Nanobody mutations at the interface with an HTH merR-type domain-containing protein

The target is an HTH merR-type domain-containing protein, possibly one domain of it.

Target sequence: MYTISEVAKLLGVSTHTLRYYEKENILIANRDANGNRLYEESHIKWLQFVMKLKQTQMPIAKIREYARLYLEGEHTTESRLQLLENHRKSIRTQRENLEITEKMLENKIIAYKDSLESK

Starting nanobody, numbered sequentially rather than by an antibody scheme: QVQLVESGGALVQPGGSLRLSCAASGFSVRYSPMRWYRQAPGKEREWVAGITPLTDSTKYEDSVKGRFTISRDDARNTVYLQMNSLKPEDTAVYYCAKLAGYPFGPRKYYWGQGTQVTVSS

A model of the two together, with the target as the first chain:
């Protein structure tokens, strides 16, 4: 079991961020007899994945829904899969748009380089 | 050091009732998904009932709905399974389980040692 300070150090985030995730029902941390937050290694792995989902712009409401479904039970496996597949489609679209933008930029750079050489 | 200790298993007649207890230490049952499973001789372990953390939302396997009730006492850090209208097919070792809370990869549980319930006919 890890304290909130240990998890914050391991993940490179503030303890405020970890409390925010708990407030938003993205995870439910356990507690010791004195009410202090305790985290398992599985919570750390989940938080690492949540950080990646946020980096790829998954809405917080969808991340919360995924977490709720996971805790509810095994019968929600298909619903959880659907949430992840929908986000994978979003990631694919983001990648395709970045490729298009990179090609446009490459063409612009070539044009500028040609202009500089004709001078 | 998560520990789960089941108790209350006994030999009972068909139609009887039992209350199983699961005393937990090393974590708070209020903040963990808690489950009851059972395993009859020669069979795979099967899910019986579950209770969600923080709320009293409960779910049951179809064959026990209306007969079994899962509950939680946060002050005693204990989960219960009230079993009514017991049938010979309820004969099994009953296990309390805590979900490890790992949403990726195989679902991992901490298990107790189990308590034997025998419904004789």
């Amino acid at each position: 079991m890890y304290t909130i300070s240990e998890v914050a150090k391991l993940l490179g985030v503030s303890t405020h961020t970890l409390r925010y995730y708990e407030k938003e029902n993205i995870l439910i941390a356990n507690r010791d007899a004195n009410g202090n937050r305790l985290y398992e290694e599985s919570h750390i792995k989940w938080l690492q994945f949540v950080m990646k989902l946020k980096q790829t712009q998954m809405p917080i409401a969808k991340i919360r829904e995924y977490a709720r479904l996971y805790l509810e039970g095994e019968h929600t496996t298909e619903s959880r899969l659907q949430l992840l597949e929908n986000h994978r489609k979003s990631i694919r679209t983001q990648r395709e748009n970045l490729e298009i933008t990179e090609k446009m930029l490459e063409n612009k750079i070539i044009a500028y380089k040609d202009s500089l050489e004709s001078k | 050091q998560v520990q789960l200790v089941e108790s209350g298993g006994a030999l009972v007649q068909p139609g009887g009732s039992l209350r199983l207890s699961c005393a937990a230490s090393g974590f708070s049952v209020r903040y963990s998904p808690m489950r009851w499973y059972r395993q009859a001789p020669g069979k795979e372990r099967e899910w019986v009932a579950g209770i969600t953390p923080l709320t009293d939302s409960t779910k049951y396997e179809d064959s026990v709905k209306g007969r079994f009730t899962i509950s939680r006492d946060d002050a005693r850090n204990t989960v219960y399974l009230q079993m009514n209208s017991l049938k010979p097919e309820d004969t099994a070792v009953y296990y309390c389980a805590k979900l490890a809370g790992y949403p990726f990869g195989p679902r991992k549980y901490y298990w107790g040692q189990g308590t034997q319930v025998t419904v004789s006919s």

All structures and outcomes are computed predictions of the interface, and none has been checked by experiment.

The first variant carries tyrosine in place of Phe27 in the nanobody's CDR1 loop and glutamate in place of Gly101 in CDR3, and the prediction is essentially unchanged. Either ring at position 27 only grazes target Met1 and Asn30. Position 101 exchanges a backbone hydrogen bond to target Ser42 for one to Tyr70, which may be an even trade. The starting design remains the running best.

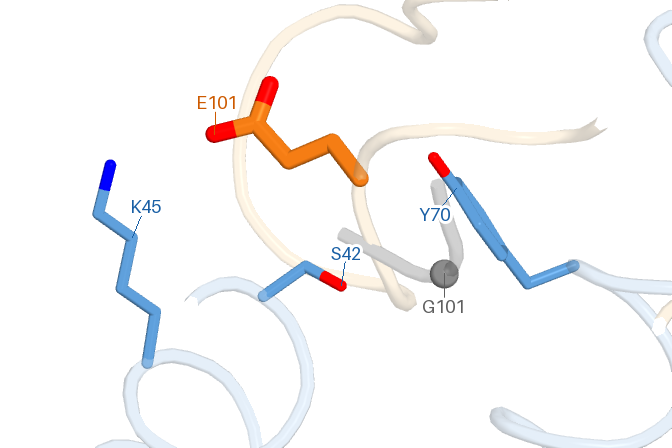
Glutamate in place of Gly101 is shown with target Ser42, Lys45 and Tyr70, with the old side chain gray, the new one orange and target residues blue. These views use one predicted model apiece and draw its polar contacts as dashes; the text counts only contacts that most of the models share.

With aspartate in place of Ser28 and isoleucine in place of Arg30, both in CDR1, the modelled interface deteriorates. The backbone of Ser28 hydrogen-bonds to target Asn30 in the running best, whereas Arg30 has no consistent partner. The variant cannot be placed reliably on the target, so its contacts offer no explanation.

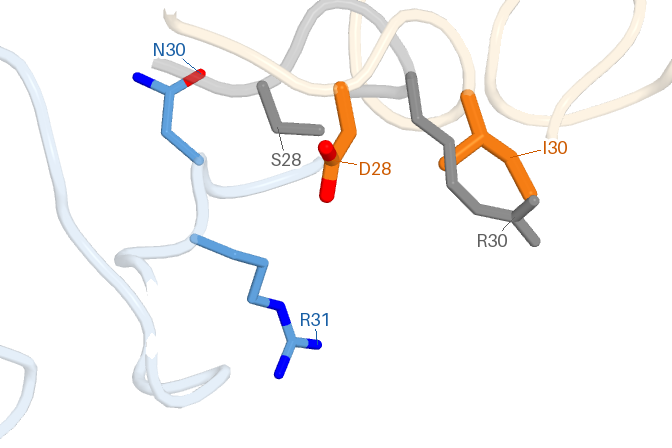
Aspartate in place of Ser28 and isoleucine in place of Arg30 appear with target Asn30 and Arg31.

Serine in place of Phe27 and phenylalanine in place of Tyr31 in CDR1, with tyrosine in place of Arg107 in CDR3, leave the prediction about level. Tyr107 replaces a positive charge near target Arg80 with a hydrogen bond to that residue, and adds another to the backbone of target Gly73. However, binder positions 28 and 31 lose their contacts with target Asn30, Lys98 loses its salt bridge to target Glu40, and Leu99 leaves target Tyr70. Gains and losses plausibly cancel, and the running best stays.

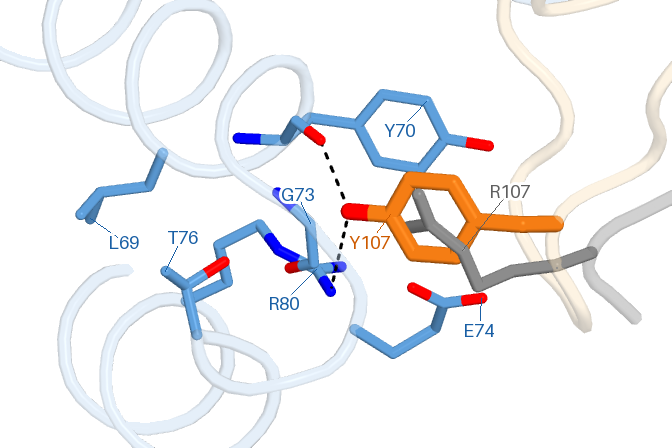
Tyrosine in place of Arg107 is shown with target Tyr70, Gly73, Glu74 and Arg80.

A variant with leucine in place of Thr52 in CDR2 and alanine in place of Gly101 in CDR3 comes out ahead in the prediction. Leu52 rests against target Leu71 and Glu72, which threonine hardly reaches. Ala101 keeps the backbone hydrogen bond to target Ser42 and adds packing against His43. Both mutations seem to bring nonpolar surface to loosely filled places, although their contributions cannot be separated. Both enter the running best.

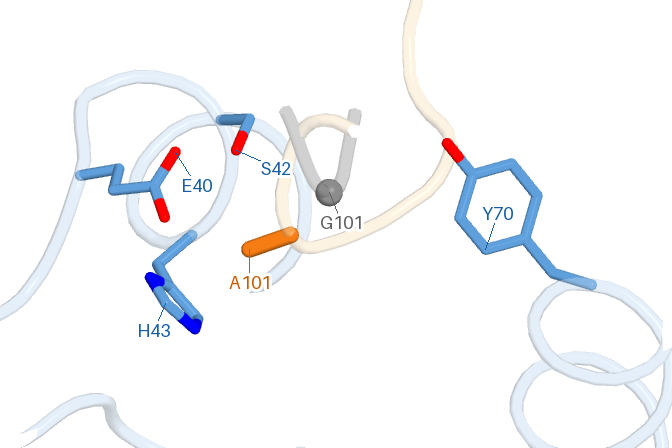
Alanine in place of Gly101 is drawn with target Glu40, Ser42, His43 and Tyr70.

For arginine in place of Lys59 in CDR2 and aspartate in place of Tyr110 in CDR3, the predicted effect is neutral. Arg59 preserves the hydrogen bond to target His75 without lysine's packing, and position 110 gives up only a marginal contact with target Glu40. Other contacts are gained and lost with no evident net benefit, and neither mutation is kept.

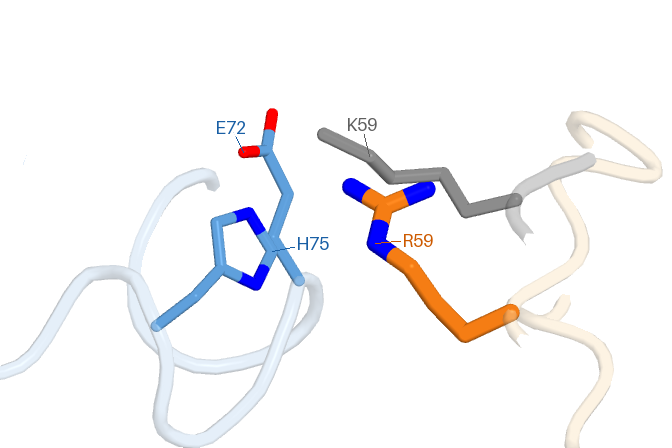
Arginine in place of Lys59 appears with target Glu72 and His75.

Histidine in place of Phe27 and leucine in place of Tyr31, both in CDR1, are strongly disfavored by the calculation. No dependable binding arrangement emerges. In the running best, Phe27 is peripheral, while Tyr31 lies across target Ile28, Asn30 and Arg31. Shorter, branched leucine may fail to cover that stretch, although histidine could share the responsibility.

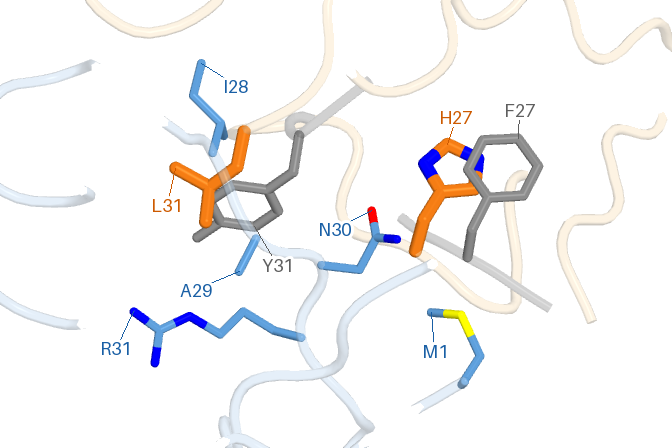
Leucine in place of Tyr31 and histidine in place of Phe27 are shown with target Met1 and Ile28 through Arg31.

Within CDR3, threonine in place of Ala100 and phenylalanine in place of Tyr102 have a negative predicted effect. Position 100 touches the target only lightly either way. Tyr102 hydrogen-bonds to the backbone of target Ile28 and packs against Leu27, His43, Trp46, Ala67 and Leu71, whereas Phe102 merely brushes target Ser42, Trp46 and Tyr70. The hydroxyl may be what holds a ring in place here.

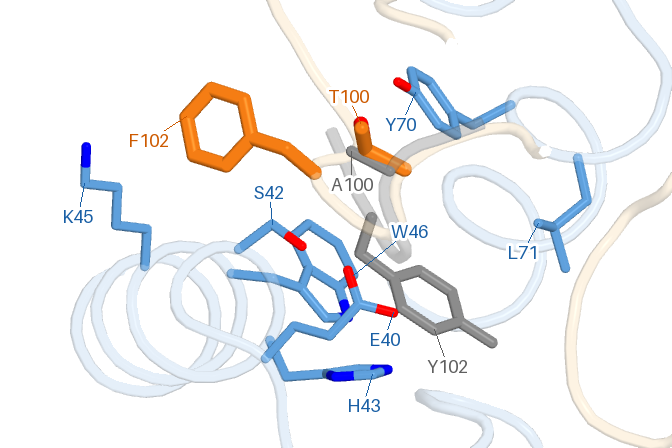
Phenylalanine in place of Tyr102 and threonine in place of Ala100 appear with target Ser42, His43, Trp46 and Tyr70.

Threonine in place of Leu52 in CDR2, with glycine in place of Ala101 and tyrosine in place of Arg107 in CDR3, roughly ties with the running best in the prediction. The two reversions surrender packing against target Leu71, Glu72 and His43. Tyr107 loses arginine's salt bridge to target Glu74, but again hydrogen-bonds to Arg80 and the Tyr70 and Gly73 backbones, and now also packs against Arg80. Tyrosine thus appears to offset the reversions, but the variant is not adopted.

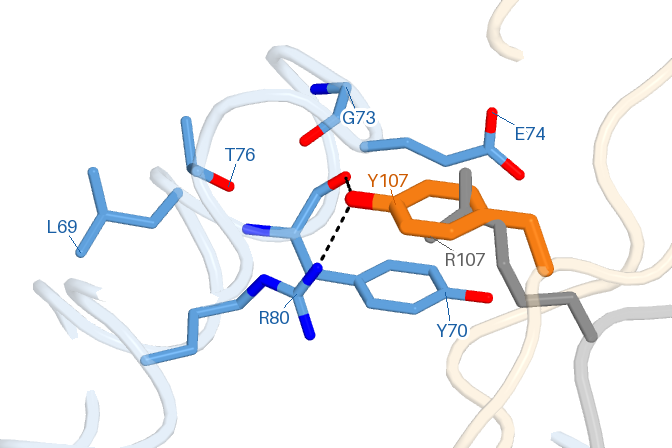
Tyrosine in place of Arg107 is drawn with target Tyr70, Gly73, Glu74 and Arg80.

A variant with threonine in place of Phe27 in CDR1 and glutamate in place of Tyr102 in CDR3 comes out behind in the prediction. Removing the broad contacts of Tyr102 is a plausible cause, but the modelled complex is too uncertain to show what either new side chain does.

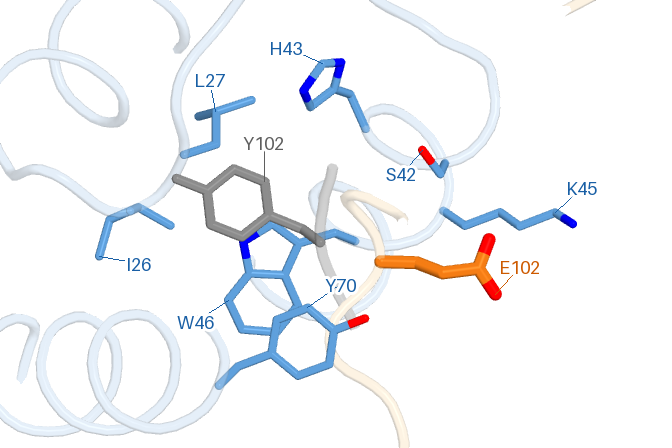
Glutamate in place of Tyr102 is shown with target Leu27, His43, Lys45 and Trp46.

With leucine in place of Phe27 in CDR1 and phenylalanine in place of Leu99 in CDR3, the modelled interface deteriorates. Position 27 remains marginal, and Phe99 meets target Tyr70 as leucine does. Binder Arg107, however, loses its packing against that tyrosine, and Pro33 parts from target Leu71. The larger ring may displace neighboring binder residues.

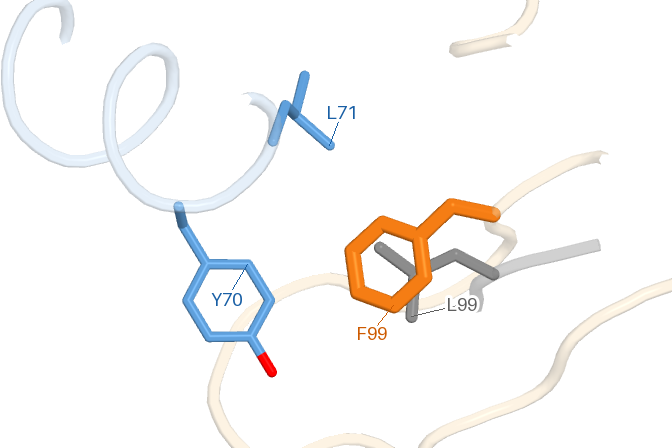
Phenylalanine in place of Leu99 appears with target Tyr70 and Leu71.

Aspartate in place of Tyr102 and serine in place of Phe104, both in CDR3, are favored by the calculation and join the running best. Asp102 trades tyrosine's broad contacts for packing against target Ser42 and Lys45, whose positive charge may suit it, though no salt bridge is modelled. Position 104 keeps target Phe49 and shifts from Lys45 to Trp46. Elsewhere, binder Ser32 loses its hydrogen bond to target Asn30. The smaller pair may let the loop settle better. Charge alone is a doubtful explanation, since the variant containing Glu102 falls behind.

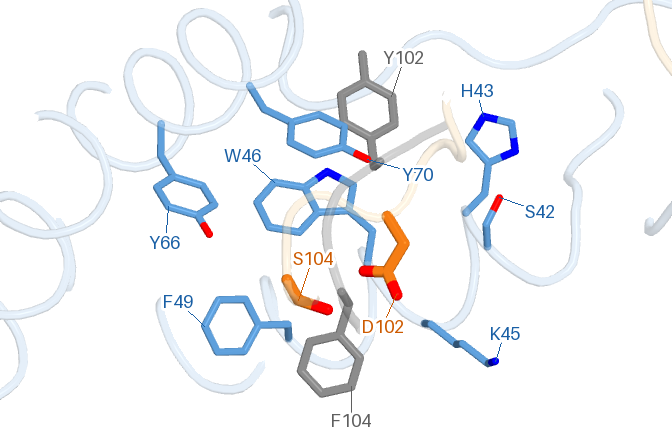
Aspartate in place of Tyr102 and serine in place of Phe104 are shown with target Ser42, Lys45, Trp46 and Phe49.

For tyrosine in place of Ser28 in CDR1 and phenylalanine in place of Leu99 in CDR3, the predicted effect is negative. Tyr28 adds packing against target Arg31 and Asp32, Phe99 reaches target Leu71, and polar contacts form elsewhere. Yet Pro33 again loses target Leu71, Ala100 loses its backbone hydrogen bond to target Tyr70, and Ala101 leaves target His43. Crowding by Phe99 would fit both variants containing it, though neither isolates it.

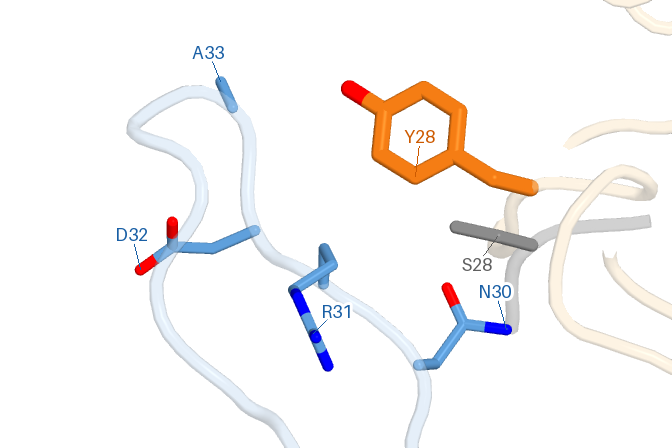
Tyrosine in place of Ser28 is drawn with target Asn30, Arg31, Asp32 and Ala33.

Glycine in place of Ala101 and serine in place of Arg107, both in CDR3, come out behind in the prediction. Glycine retains the backbone hydrogen bond to target Ser42 but loses the packing against His43. Ser107 reaches only target Glu74, giving up arginine's contacts with Tyr70 and Gly73. New contacts from binder Asp102 and Tyr109 apparently do not make up for the trimmed side chains.

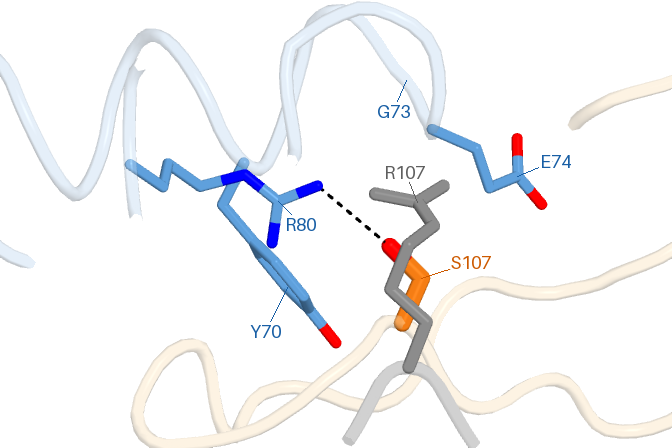
Serine in place of Arg107 appears with target Tyr70, Gly73, Glu74 and Arg80.

When CDR3 carries lysine in place of Arg107 and aspartate in place of Lys108, the modelled interface deteriorates sharply. The calculation finds no trustworthy placement, so the cause is open. Lysine keeps the charge but lacks arginine's flat guanidinium group, which may matter along target Tyr70, Gly73 and Glu74. Lys108 only skims target Tyr70, but reversing its charge could disturb the loop.

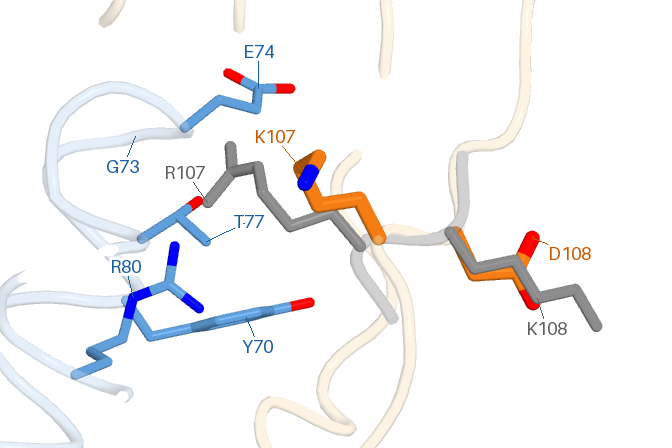
Lysine in place of Arg107 and aspartate in place of Lys108 are shown with target Tyr70, Glu74 and Arg80.

In CDR1, threonine in place of Ser28, arginine in place of Tyr31 and alanine in place of Pro33 together improve the modelled interface. Thr28 keeps the backbone hydrogen bond to target Asn30, packs against that residue, and bonds to the backbone of target Arg31. Binder Arg31 covers the same stretch as tyrosine while adding a salt bridge to target Glu22 and a hydrogen bond to the Ala29 backbone. These gains seem to outweigh its closeness to the like-charged target Arg31. Ala33 largely releases target Leu71, which binder Pro53 now contacts, and Arg107 gains a salt bridge to target Glu74. All three mutations are carried forward.

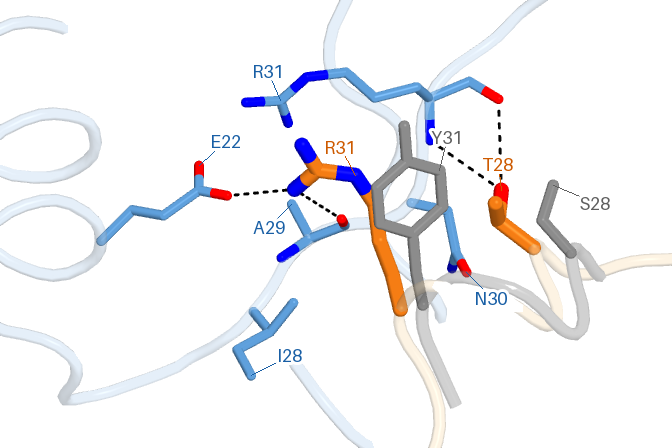
Arginine in place of Tyr31 and threonine in place of Ser28 appear with target Glu22 and Ile28 through Arg31.

Alanine in place of Gly26 and threonine in place of Arg31 in CDR1, with isoleucine in place of Ser104 in CDR3, are disfavored by the calculation. Ala26 stays peripheral, and Ile104 meets target Trp46 and Phe49 as serine does. Thr31 hydrogen-bonds to target Asn30 but forfeits the salt bridge to Glu22 and the bond to Ala29, a likely cost. Binder Arg35 also loses its hydrogen bond to the backbone of target Leu71.

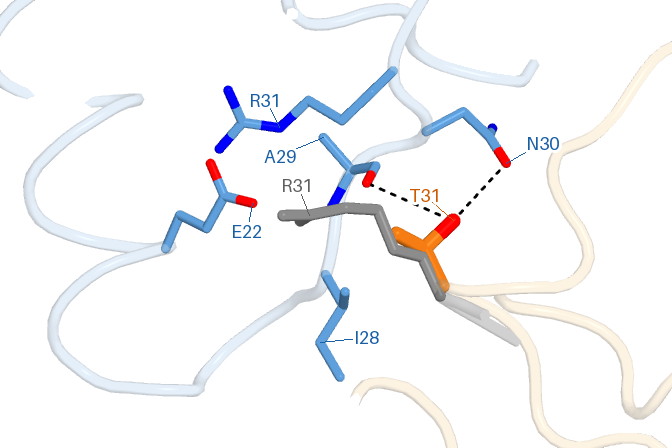
Threonine in place of binder Arg31 is drawn with target Glu22 and Ile28 through Arg31.

A CDR3 with alanine in place of Leu99, phenylalanine in place of Ser104 and serine in place of Arg107 comes out behind in the prediction. Phe104 extends its packing to target Tyr66 and Leu84. However, Ala99 retains little of leucine's contact with target Tyr70 and Leu71, and Ser107 holds none of arginine's contacts. The losses around target Tyr70 probably outweigh the added aromatic surface.

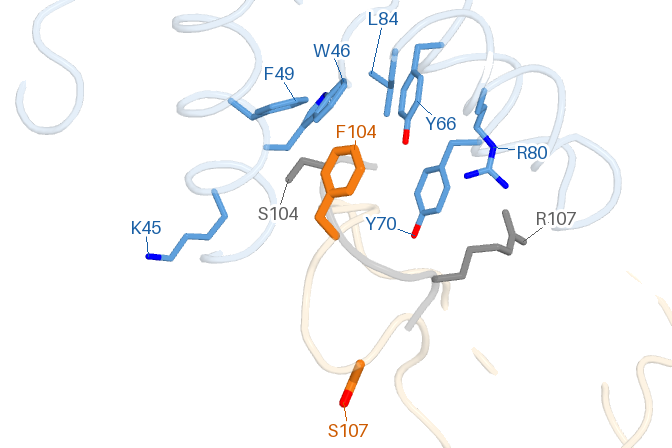
Phenylalanine in place of Ser104 and serine in place of Arg107 are shown with target Trp46, Phe49, Tyr66, Tyr70 and Leu84.

Glycine in place of Ser32 in CDR1 and valine in place of Pro103 in CDR3 have a negative predicted effect. Position 32 loses only a faint contact with target Asn30. Val103 preserves the packing against target Trp46, Tyr66 and Tyr70 but lacks the backbone hydrogen bond to Arg80. Both mutations also allow more backbone freedom, which may loosen the loops.

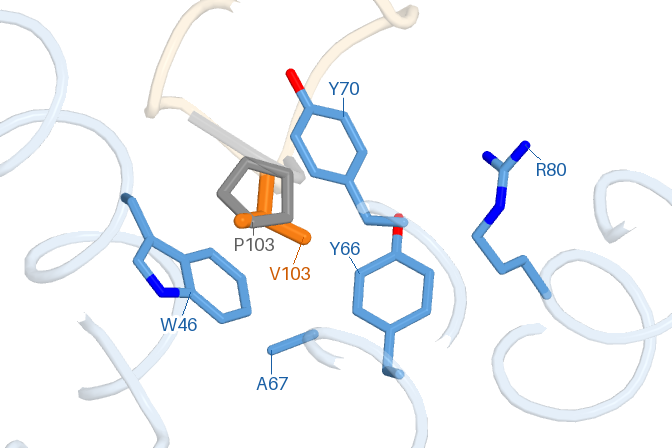
Valine in place of Pro103 appears with target Trp46, Tyr66, Tyr70 and Arg80.

The overall best design combines Thr28, Arg31, Ala33, Leu52, Ala101, Asp102 and Ser104. It comes out far ahead of the starting nanobody in the prediction, and its interface is modelled with moderate confidence.

Final sequence: QVQLVESGGALVQPGGSLRLSCAASGFTVRRSAMRWYRQAPGKEREWVAGILPLTDSTKYEDSVKGRFTISRDDARNTVYLQMNSLKPEDTAVYYCAKLAADPSGPRKYYWGQGTQVTVSS

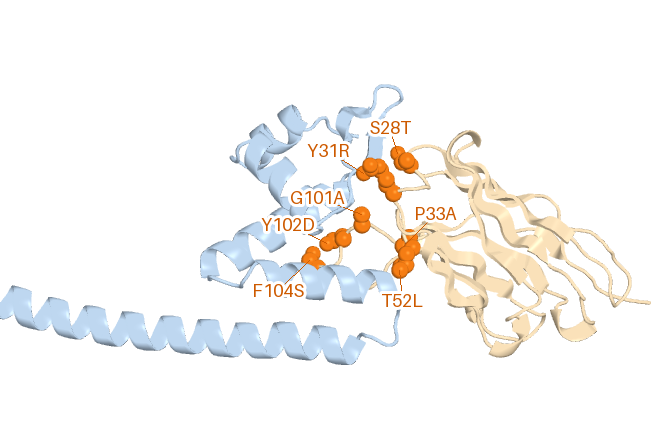
The whole final complex is shown with the target pale blue, the binder pale orange and the side chains that differ from the start as orange spheres.

Against this target, the predictions favor a CDR3 fitted closely around target Tyr70. They prefer leucine at binder position 99, proline at 103 among the target's aromatic rings, and a large hydrogen-bonding side chain at 107, where arginine serves and tyrosine is a plausible alternative. Compact Ala101, Asp102 and Ser104 suit the target helix spanning Ser42 to Phe49, while binder Lys98 pairs with target Glu40. In CDR1, the calculation favors threonine at 28 against target Asn30 and a long, positive side chain at 31 that reaches target Glu22. Nonpolar Leu52, Pro53 and Leu54 in CDR2 cover target Leu71 and Ile28, supported by the hydrogen bond from binder Arg35 to the Leu71 backbone.

The predictions disfavor variants with leucine or threonine at binder position 31, phenylalanine or alanine at 99, phenylalanine or glutamate at 102, valine at 103, and serine or lysine at 107. Because the mutations occur in combination, each single-position preference remains an inference.